Interviewer: The target is a protein containing a putative MazG NTP pyrophosphohydrolase catalytic core domain, from Pseudomonadota: MNREQYLLVCLAEECAEVAQRVSKALRFGLDEIQPGQKLTNSQRITQELNDLAAVAEMLIADKSIDGLQRGAVDAKKAKVKAFMAYSVQCGTLTPESK

The starting antibody Fv is: VH: QVQLVQSGAEVKKPGASVKVSCKASGYTFTYYFIHWVRQAPGQGLEYMGWIYYEDGGTNYAQKFQGRVTMTRDTSISTVYMEVRRLRSDDTAVYYCATGYDGKSVWGQGTLVTVSS VL: DIVMTQSPSSLSASVGDRVTITCRASQNIGKYLHWYQHEPGKAPKLLIYAASKLGGGVTSRFSGSGSGTDFTLTISTLQPEDFATYYCLQLGNLPHTFGGGTKVDIK

This is the structural model for those sequences.
Amino acid sequence: MNREQYLLVCLAEECAEVAQRVSKALRFGLDEIQPGQKLTNSQRITQELNDLAAVAEMLIADKSIDGLQRGAVDAKKAKVKAFMAYSVQCGTLTPESK
Amino acid sequence: QVQLVQSGAEVKKPGASVKVSCKASGYTFTYYFIHWVRQAPGQGLEYMGWIYYEDGGTNYAQKFQGRVTMTRDTSISTVYMEVRRLRSDDTAVYYCATGYDGKSVWGQGTLVTVSS
Amino acid sequence: DIVMTQSPSSLSASVGDRVTITCRASQNIGKYLHWYQHEPGKAPKLLIYAASKLGGGVTSRFSGSGSGTDFTLTISTLQPEDFATYYCLQLGNLPHTFGGGTKVDIK
Repeated sequence: MNREQYLLVCLAEECAEVAQRVSKALRFGLDEIQPGQKLTNSQRITQELNDLAAVAEMLIADKSIDGLQRGAVDAKKAKVKAFMAYSVQCGTLTPESK
Repeated sequence: QVQLVQSGAEVKKPGASVKVSCKASGYTFTYYFIHWVRQAPGQGLEYMGWIYYEDGGTNYAQKFQGRVTMTRDTSISTVYMEVRRLRSDDTAVYYCATGYDGKSVWGQGTLVTVSS
Repeated sequence: DIVMTQSPSSLSASVGDRVTITCRASQNIGKYLHWYQHEPGKAPKLLIYAASKLGGGVTSRFSGSGSGTDFTLTISTLQPEDFATYYCLQLGNLPHTFGGGTKVDIK
């Protein structure tokens, strides 16, 4: 396994850690602190995102992948909101109205 | 029950701007998307874009990018749609709309007439 | 932009007729399609959402079917209040786009 392959494995592992922590947050709440831990699930998600970003920066510095592009990030935000609007209309996403 | 009440009809000259309001009654818009649709005389419906009330984020159809601005005023449960640099082909009835769980609510429509 | 081709552009029918209207998308949009009814002088009305689901308070005389690129709105037994223009709206991609409309006129 060369350096690039090793860092790609690390990246995949950090993606899995983020997914796991999000699952815990959805099952138990963003503010929950698991027994024997000091951080909330919300804080843990941020920690895992920082770990993911660190590995991504190493890959970018190696030129194995490109850096983040603001235009692509903004386009994704618009698509996510478009699907939120669709989900509200369909009733699978509940607007909070009181 | 949500109701959407739009501002009254307007007559404008080419090159001017128009700002149409859309006010919710019955409850708040907080997590609703407000869509804007227009219909020119003798034409079909045309989708213009949306505003997400919670954060004011917008998305405009490419045709309107740069000429249309959607905003909201959270203190009075109102959204606004502004069209700048009006042309005669902007003459239309403008509708705001929202919906949830298979239900839709439309404003009554606002006729904007652009003539010299 | 996704082009929605609606057929026919107009039709004449009598009360009691079965009416079928189609929309074809220029690319696959899954089931991300709504149908609207529009009478002149009134706001549009949602009839069908997600290609086949009946809108709130809409009579079961209306039905929708299809997925991917080909979609159908059916009115099983046309009533006097159904003489209007019908539009599909795709939500599979930005910008969202309407079909050209189908005007249903009295025979």

How does it sit?

Designer: Against the target's C-terminal helix and the loop beyond. All structures here are modeled, so every binding effect is a prediction, not a measurement. Numbering is sequential along each chain, and residues without a chain label are the target's. Heavy-chain CDR-H1 and CDR-H2 cover Lys81, Met84, Ala85 and Pro95, while CDR-H3 hydrogen-bonds to the backbone of Val88 and Gln89. The light chain meets Ala78, Ala82, Phe83, Tyr86, Gln89 and Cys90.

Interviewer: What about heavy-chain p.Tyr27Ile + p.Gly102Pro?

Designer: Heavy-chain Tyr27 has no steady contact; heavy-chain Gly102 forms a backbone hydrogen bond with Gln89. Predicted affinity falls sharply, and no reliable pose emerges. Proline lacks an amide hydrogen and restricts the backbone, which may disrupt that bond.

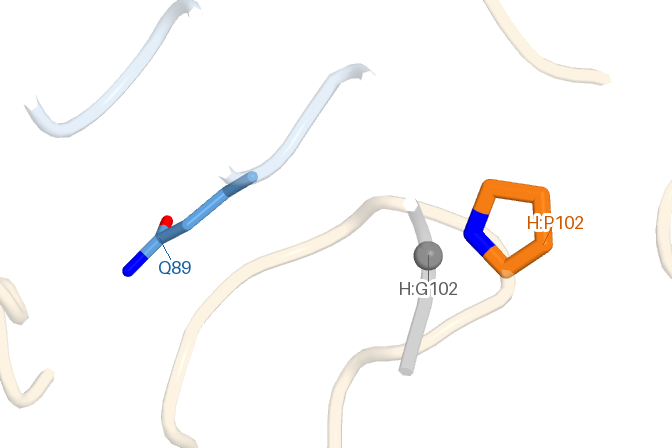
Heavy-chain p.Gly102Pro near Gln89, with the old side chain gray, the new one orange and target residues blue. In every panel, a dashed line is a polar contact in that particular model; the text follows the consensus of the predictions, so the two can differ.

Interviewer: And heavy-chain p.Tyr27Leu + light-chain p.Leu91Ile?

Designer: The tyrosine is uninvolved, and the leucine grazes Tyr86. This candidate is inferior by the score. The isoleucine rests against Tyr86, but CDR-H3 loses contacts with Val88, Gly91 and Pro95, perhaps outweighing that gain.

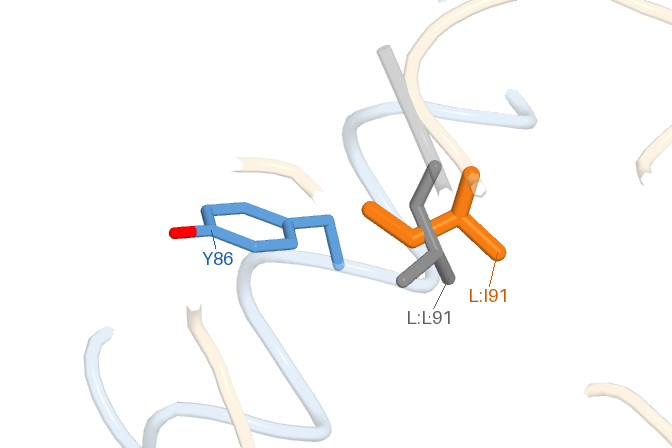
Light-chain p.Leu91Ile beside Tyr86.

Interviewer: Heavy-chain p.Gly99Leu + p.Asp101Asn?

Designer: The glycine brushes Val88 and Gln89; the aspartate bonds to both, backbone to backbone, and touches Gly91. The pair is predicted to be very harmful. With the pose uncertain, the cause is unclear.

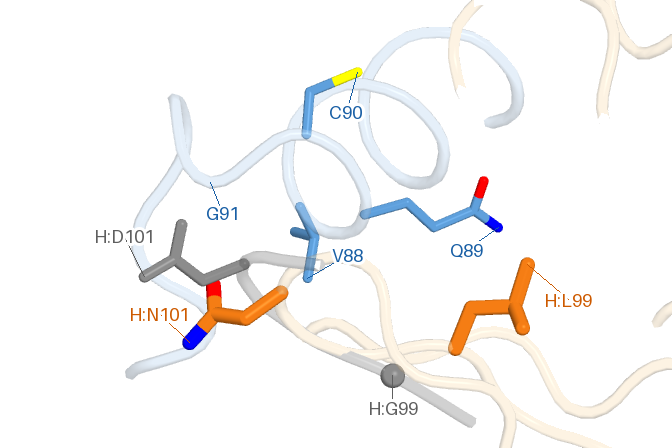
Heavy-chain p.Gly99Leu + p.Asp101Asn near Val88 through Gly91.

Interviewer: How does heavy-chain p.Gly57Ile + light-chain p.His34Tyr fare?

Designer: The glycine skims Lys81, and the histidine lies against Tyr86 and Gln89. The candidate is predicted to bind far worse and has no dependable placement. The larger tyrosine might crowd the interface, though either replacement could be responsible.

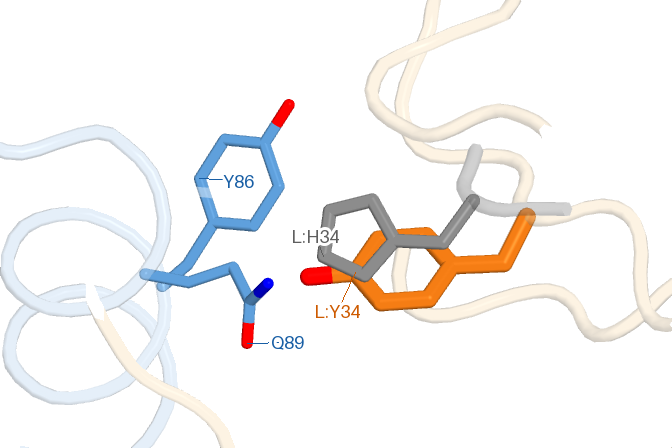
Light-chain p.His34Tyr beside Tyr86 and Gln89.

Interviewer: Heavy-chain p.Asp101Tyr + light-chain p.His96Glu?

Designer: The aspartate holds those backbone bonds, while the histidine, in CDR-L3, just reaches Ala82. Predicted affinity falls. The pose is too uncertain to assign blame.

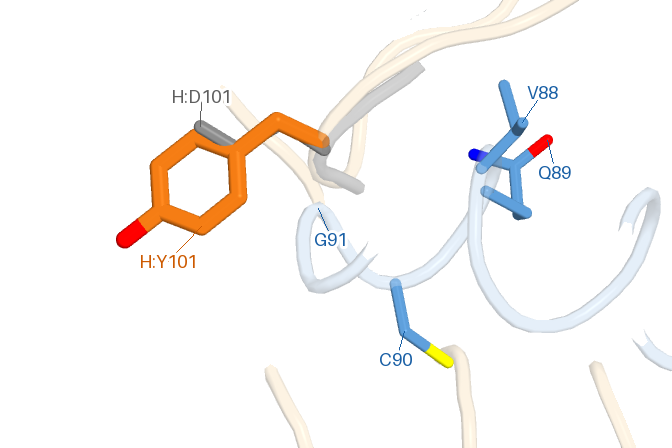
Heavy-chain p.Asp101Tyr near Val88 through Gly91.

Interviewer: What of heavy-chain p.Lys103Glu + light-chain p.Tyr49Val?

Designer: The lysine's backbone hydrogen-bonds to Gln89, and the framework tyrosine leans on Cys90. The result is far inferior by the score, without a trustworthy pose. Reversing a charge or removing an aromatic ring could each unsettle this end of the helix.

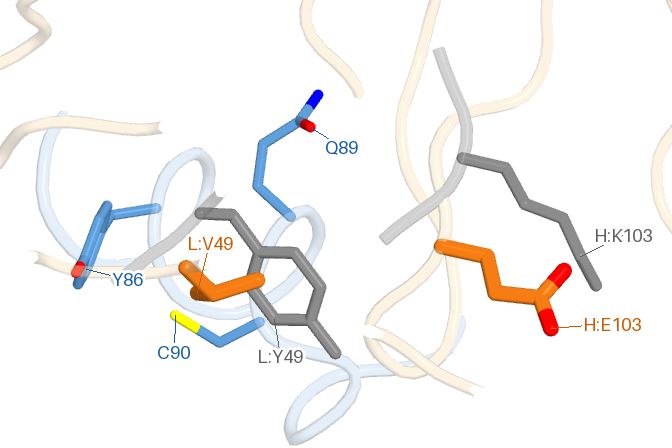
Heavy-chain p.Lys103Glu + light-chain p.Tyr49Val near Tyr86, Gln89 and Cys90.

Interviewer: Heavy-chain p.Asp101Pro + light-chain p.His96Asn?

Designer: Again the aspartate bonds to Val88 and Gln89, and the histidine grazes Ala82. The candidate is predicted to bind worse, its placement unresolved. Proline may distort the loop, or the histidine may matter more than its faint contact suggests.

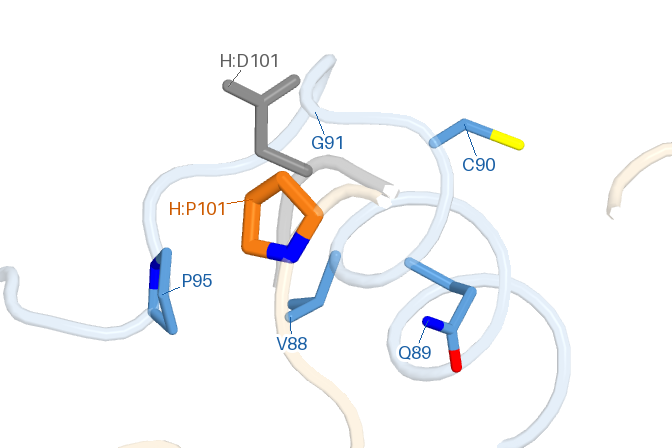
Heavy-chain p.Asp101Pro near Val88 through Gly91 and Pro95.

Interviewer: And heavy-chain p.Tyr27Phe + light-chain p.Leu94Ser?

Designer: The tyrosine makes no lasting contact; the leucine covers Ala78 and Ala82. Predicted affinity falls steeply, with no reliable pose. Small, polar serine probably covers those alanines poorly.

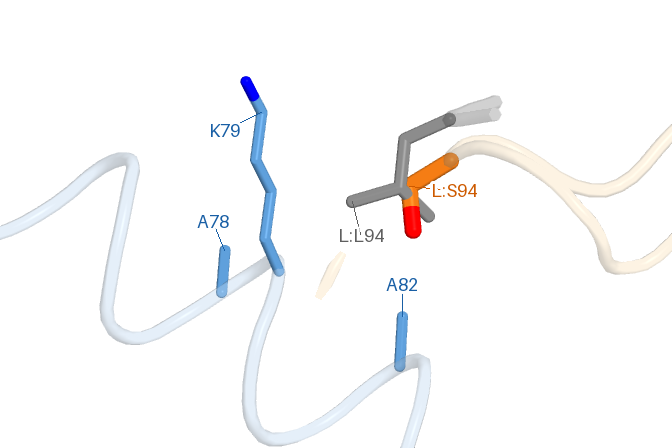
Light-chain p.Leu94Ser, overlaid on the parent's pose, near Ala78, Lys79 and Ala82.

Interviewer: Heavy-chain p.Phe33Leu + p.Gly102Lys?

Designer: The phenylalanine sits against Lys81, Met84 and Ala85, and the glycine bonds to Gln89's backbone. Predicted affinity rises, making this the parent sequence. The leucine contacts Ala82 and Ala85, and the lysine keeps the backbone bond. Heavy-chain Tyr31, Tyr32 and Trp50 gain Met84, Val88 and Ala78, respectively, while a few other contacts lapse. The smaller leucine may let its neighbors settle closer, but neither replacement is isolated.

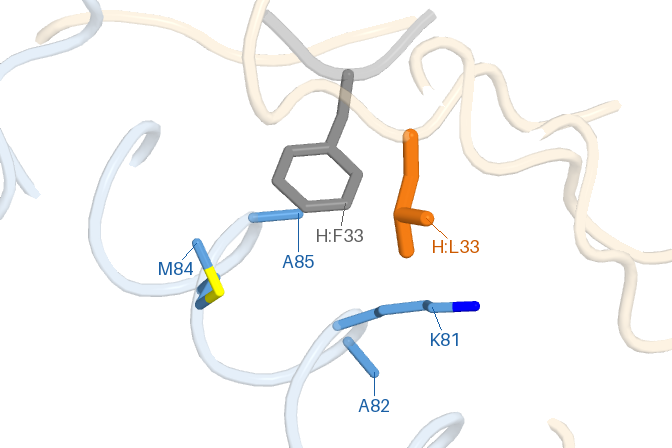
Heavy-chain p.Phe33Leu near Lys81, Ala82, Met84 and Ala85.

Interviewer: On that parent, heavy-chain p.Gly57Gln + p.Asp101Tyr?

Designer: The glycine skims Lys81, and the aspartate here bonds to Val88's backbone. This candidate is superior by the score and becomes the parent sequence. The glutamine hydrogen-bonds to Lys81 and Asp74's backbone and touches Ala78, plausibly helped by its long, polar side chain. The tyrosine trades the backbone bond for contact with Cys90 and Gly91. Its earlier setback may therefore reflect the accompanying replacement or the different parent.

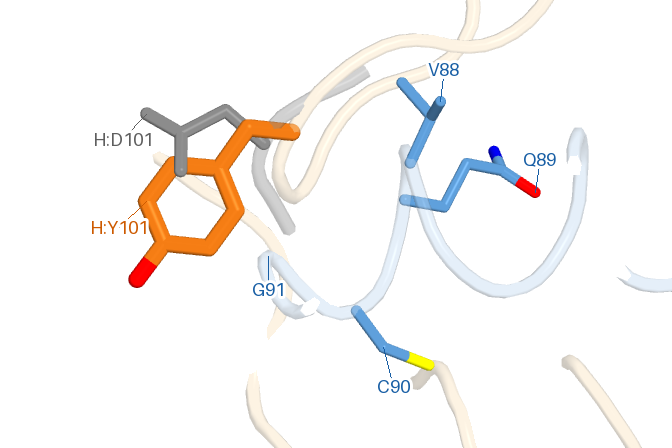
Heavy-chain p.Asp101Tyr beside Val88 through Gly91.

Interviewer: Heavy-chain p.Tyr52Pro + light-chain p.Tyr32Asn?

Designer: The first tyrosine rests on Lys81, the second on Phe83 and Tyr86. Replacing both is predicted to be very harmful and leaves the pose undetermined. Losing two broad aromatic surfaces is the likely cost.

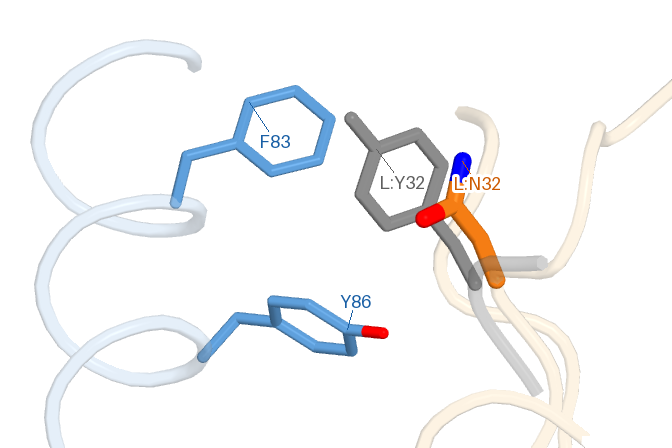
Light-chain p.Tyr32Asn, overlaid on the parent's pose, near Phe83 and Tyr86.

Interviewer: What about heavy-chain p.Gln57Ala + light-chain p.Leu94Phe?

Designer: The glutamine bonds to Asp74 and Lys81; the leucine now touches Ala78 and Lys79. The candidate is predicted to bind worse. The phenylalanine adds Ala82, but the alanine only touches Lys81, so the lost hydrogen bonds may be decisive.

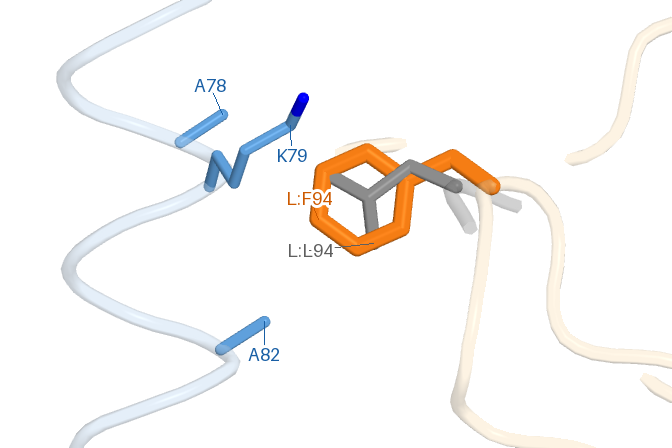
Light-chain p.Leu94Phe beside Ala78, Lys79 and Ala82.

Interviewer: Heavy-chain p.Phe29Thr + p.Tyr101Phe?

Designer: The phenylalanine brushes Glu96 and Ser97, and the tyrosine covers Cys90 and Gly91. Predicted affinity falls markedly. The threonine reaches Pro95, and the new phenylalanine bonds to Val88's backbone but loses Cys90. Heavy-chain Tyr32 loses Val88 and Pro95. The original phenylalanine may support CDR-H1's shape, so the missing tyrosine hydroxyl cannot simply be blamed.

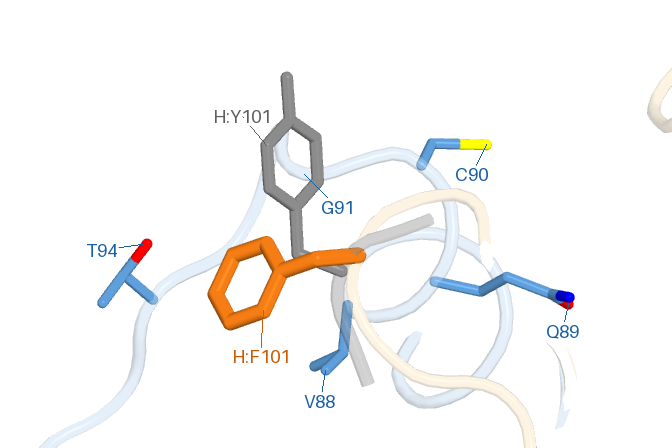
Heavy-chain p.Tyr101Phe near Val88 through Gly91 and Thr94.

Interviewer: And heavy-chain p.Tyr53Pro + light-chain p.Gly92Arg?

Designer: The tyrosine has no steady contact, and the glycine grazes Phe83. The pair is predicted to be helpful, giving a new parent sequence. The arginine lies against Phe83, and its flat, charged tip suits aromatic rings. The proline makes no stable contact but may reshape nearby loops: heavy-chain Thr28 reaches Glu96, heavy-chain Tyr32 hydrogen-bonds to it, and heavy-chain Tyr31 meets Pro95. Either replacement could contribute.

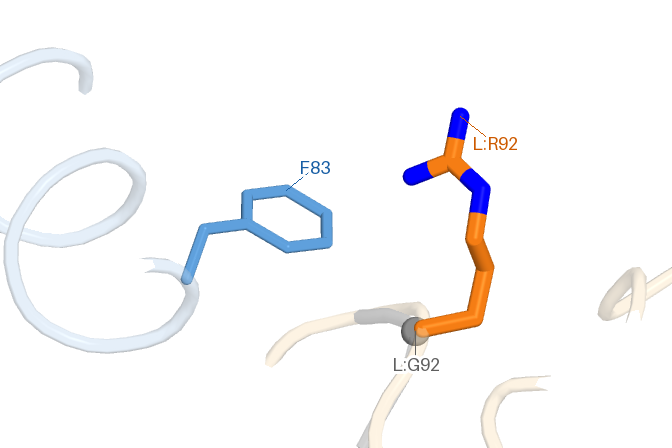
Light-chain p.Gly92Arg beside Phe83.

Interviewer: Heavy-chain p.Gly99Glu + p.Tyr100Ile?

Designer: Both original residues only brush Val88 and Gln89. The pair is predicted to be harmless but no better, so the parent sequence stays. The glutamate contacts Ala85, Val88 and Gln89, the isoleucine remains marginal, and heavy-chain Ser104 bonds to Gln89. Light-chain Arg92 loses Phe83, possibly canceling those gains.

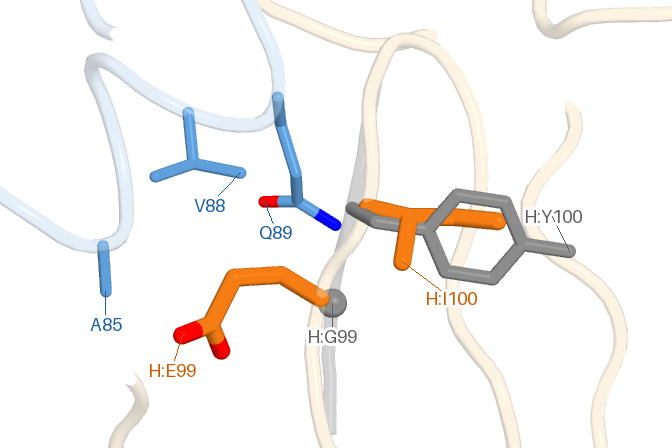
Heavy-chain p.Gly99Glu + p.Tyr100Ile near Ala85, Val88 and Gln89.

Interviewer: Heavy-chain p.Tyr101Asn + light-chain p.Tyr32Arg?

Designer: The first tyrosine covers Cys90 and Gly91, the second Phe83 and Tyr86. This candidate is inferior by the score. The arginine keeps both contacts, while the asparagine exchanges its predecessor's for a backbone bond with Val88. Light-chain Lys31 loses its bond to Tyr86, and light-chain Arg92 leaves Phe83. The rings probably fit these surfaces better.

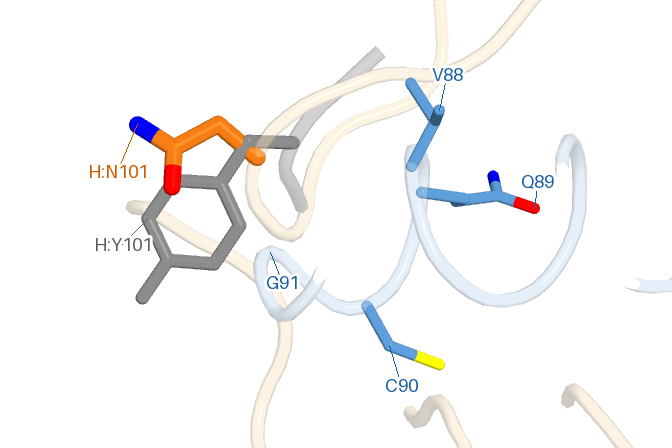
Heavy-chain p.Tyr101Asn near Val88 through Gly91.

Interviewer: How about heavy-chain p.Tyr100Asn + p.Lys102Glu?

Designer: The tyrosine skims Val88 and Gln89, and the lysine bonds to Gln89's backbone. The candidate is predicted to bind much worse, with no dependable pose. Negative charge may be unwelcome here, since a helix's C-terminal end is partially negative, though the asparagine could also matter.

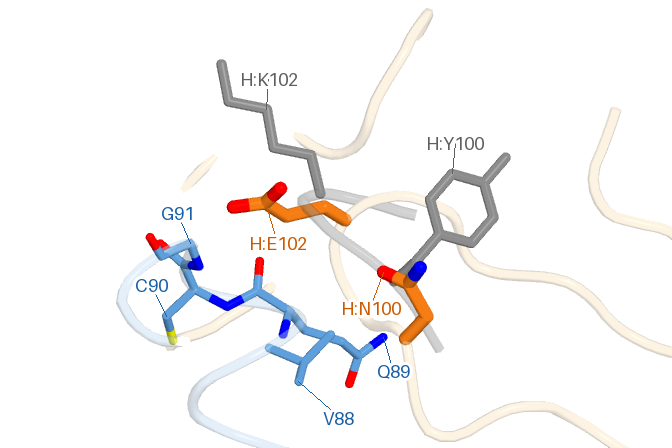
Heavy-chain p.Tyr100Asn + p.Lys102Glu, overlaid on the parent's pose, near Val88 through Gly91.

Interviewer: Light-chain p.Tyr49Arg + p.Ala50Ser?

Designer: The tyrosine lies against Gln89 and Cys90; the alanine grazes Tyr86 and Cys90. Predicted affinity falls. The arginine hydrogen-bonds to Cys90's backbone and the serine to Tyr86, but heavy-chain Tyr101 loses Cys90 and light-chain Arg92 loses Phe83. The new bonds apparently do not repay the lost packing.

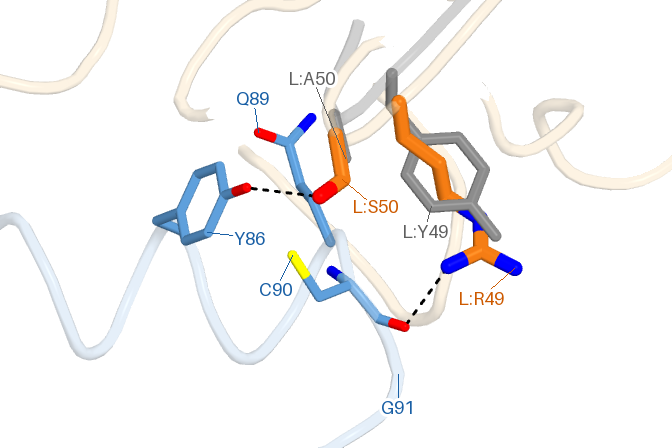
Light-chain p.Tyr49Arg + p.Ala50Ser near Tyr86 and Gln89 through Gly91.

Interviewer: Which design comes out best overall?

Designer: The parent sequence carrying heavy-chain p.Phe33Leu + p.Tyr53Pro + p.Gly57Gln + p.Asp101Tyr + p.Gly102Lys and light-chain p.Gly92Arg. It is predicted to bind far better than the start, with a confidently modeled interface: VH: QVQLVQSGAEVKKPGASVKVSCKASGYTFTYYLIHWVRQAPGQGLEYMGWIYPEDGQTNYAQKFQGRVTMTRDTSISTVYMEVRRLRSDDTAVYYCATGYYKKSVWGQGTLVTVSS VL: DIVMTQSPSSLSASVGDRVTITCRASQNIGKYLHWYQHEPGKAPKLLIYAASKLGGGVTSRFSGSGSGTDFTLTISTLQPEDFATYYCLQLRNLPHTFGGGTKVDIK

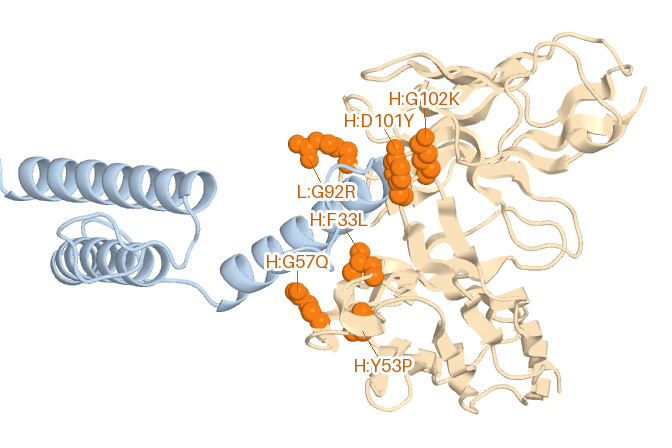
The final complex, with the target pale blue, the binder pale orange and side chains differing from the start as orange spheres.

Interviewer: What does this target want from a binder?

Designer: The predictions favor nonpolar coverage of the helix, secured by hydrogen bonds. Around Lys81, they favor heavy-chain Trp50 and Tyr52 for packing, heavy-chain Asp55 for a salt bridge, and a long, polar heavy-chain Gln57 that also reaches Asp74. The helix's alanines suit leucines at heavy-chain 33 and light-chain 94. Phe83 and Tyr86 suit light-chain Tyr32, His34 and Arg92.

At the helix end, they favor backbone bonds to Gln89 from heavy-chain Lys102 and Lys103, with heavy-chain Tyr101 and light-chain Tyr49 against Cys90. Heavy-chain Tyr31 and Tyr32 cover Pro95, and the latter bonds to Glu96.

They argue against proline at heavy-chain 101 or 102, glutamate at heavy-chain 102 or 103, and trading interface tyrosines for smaller or charged residues. Because the replacements come in pairs, each individual preference remains an inference.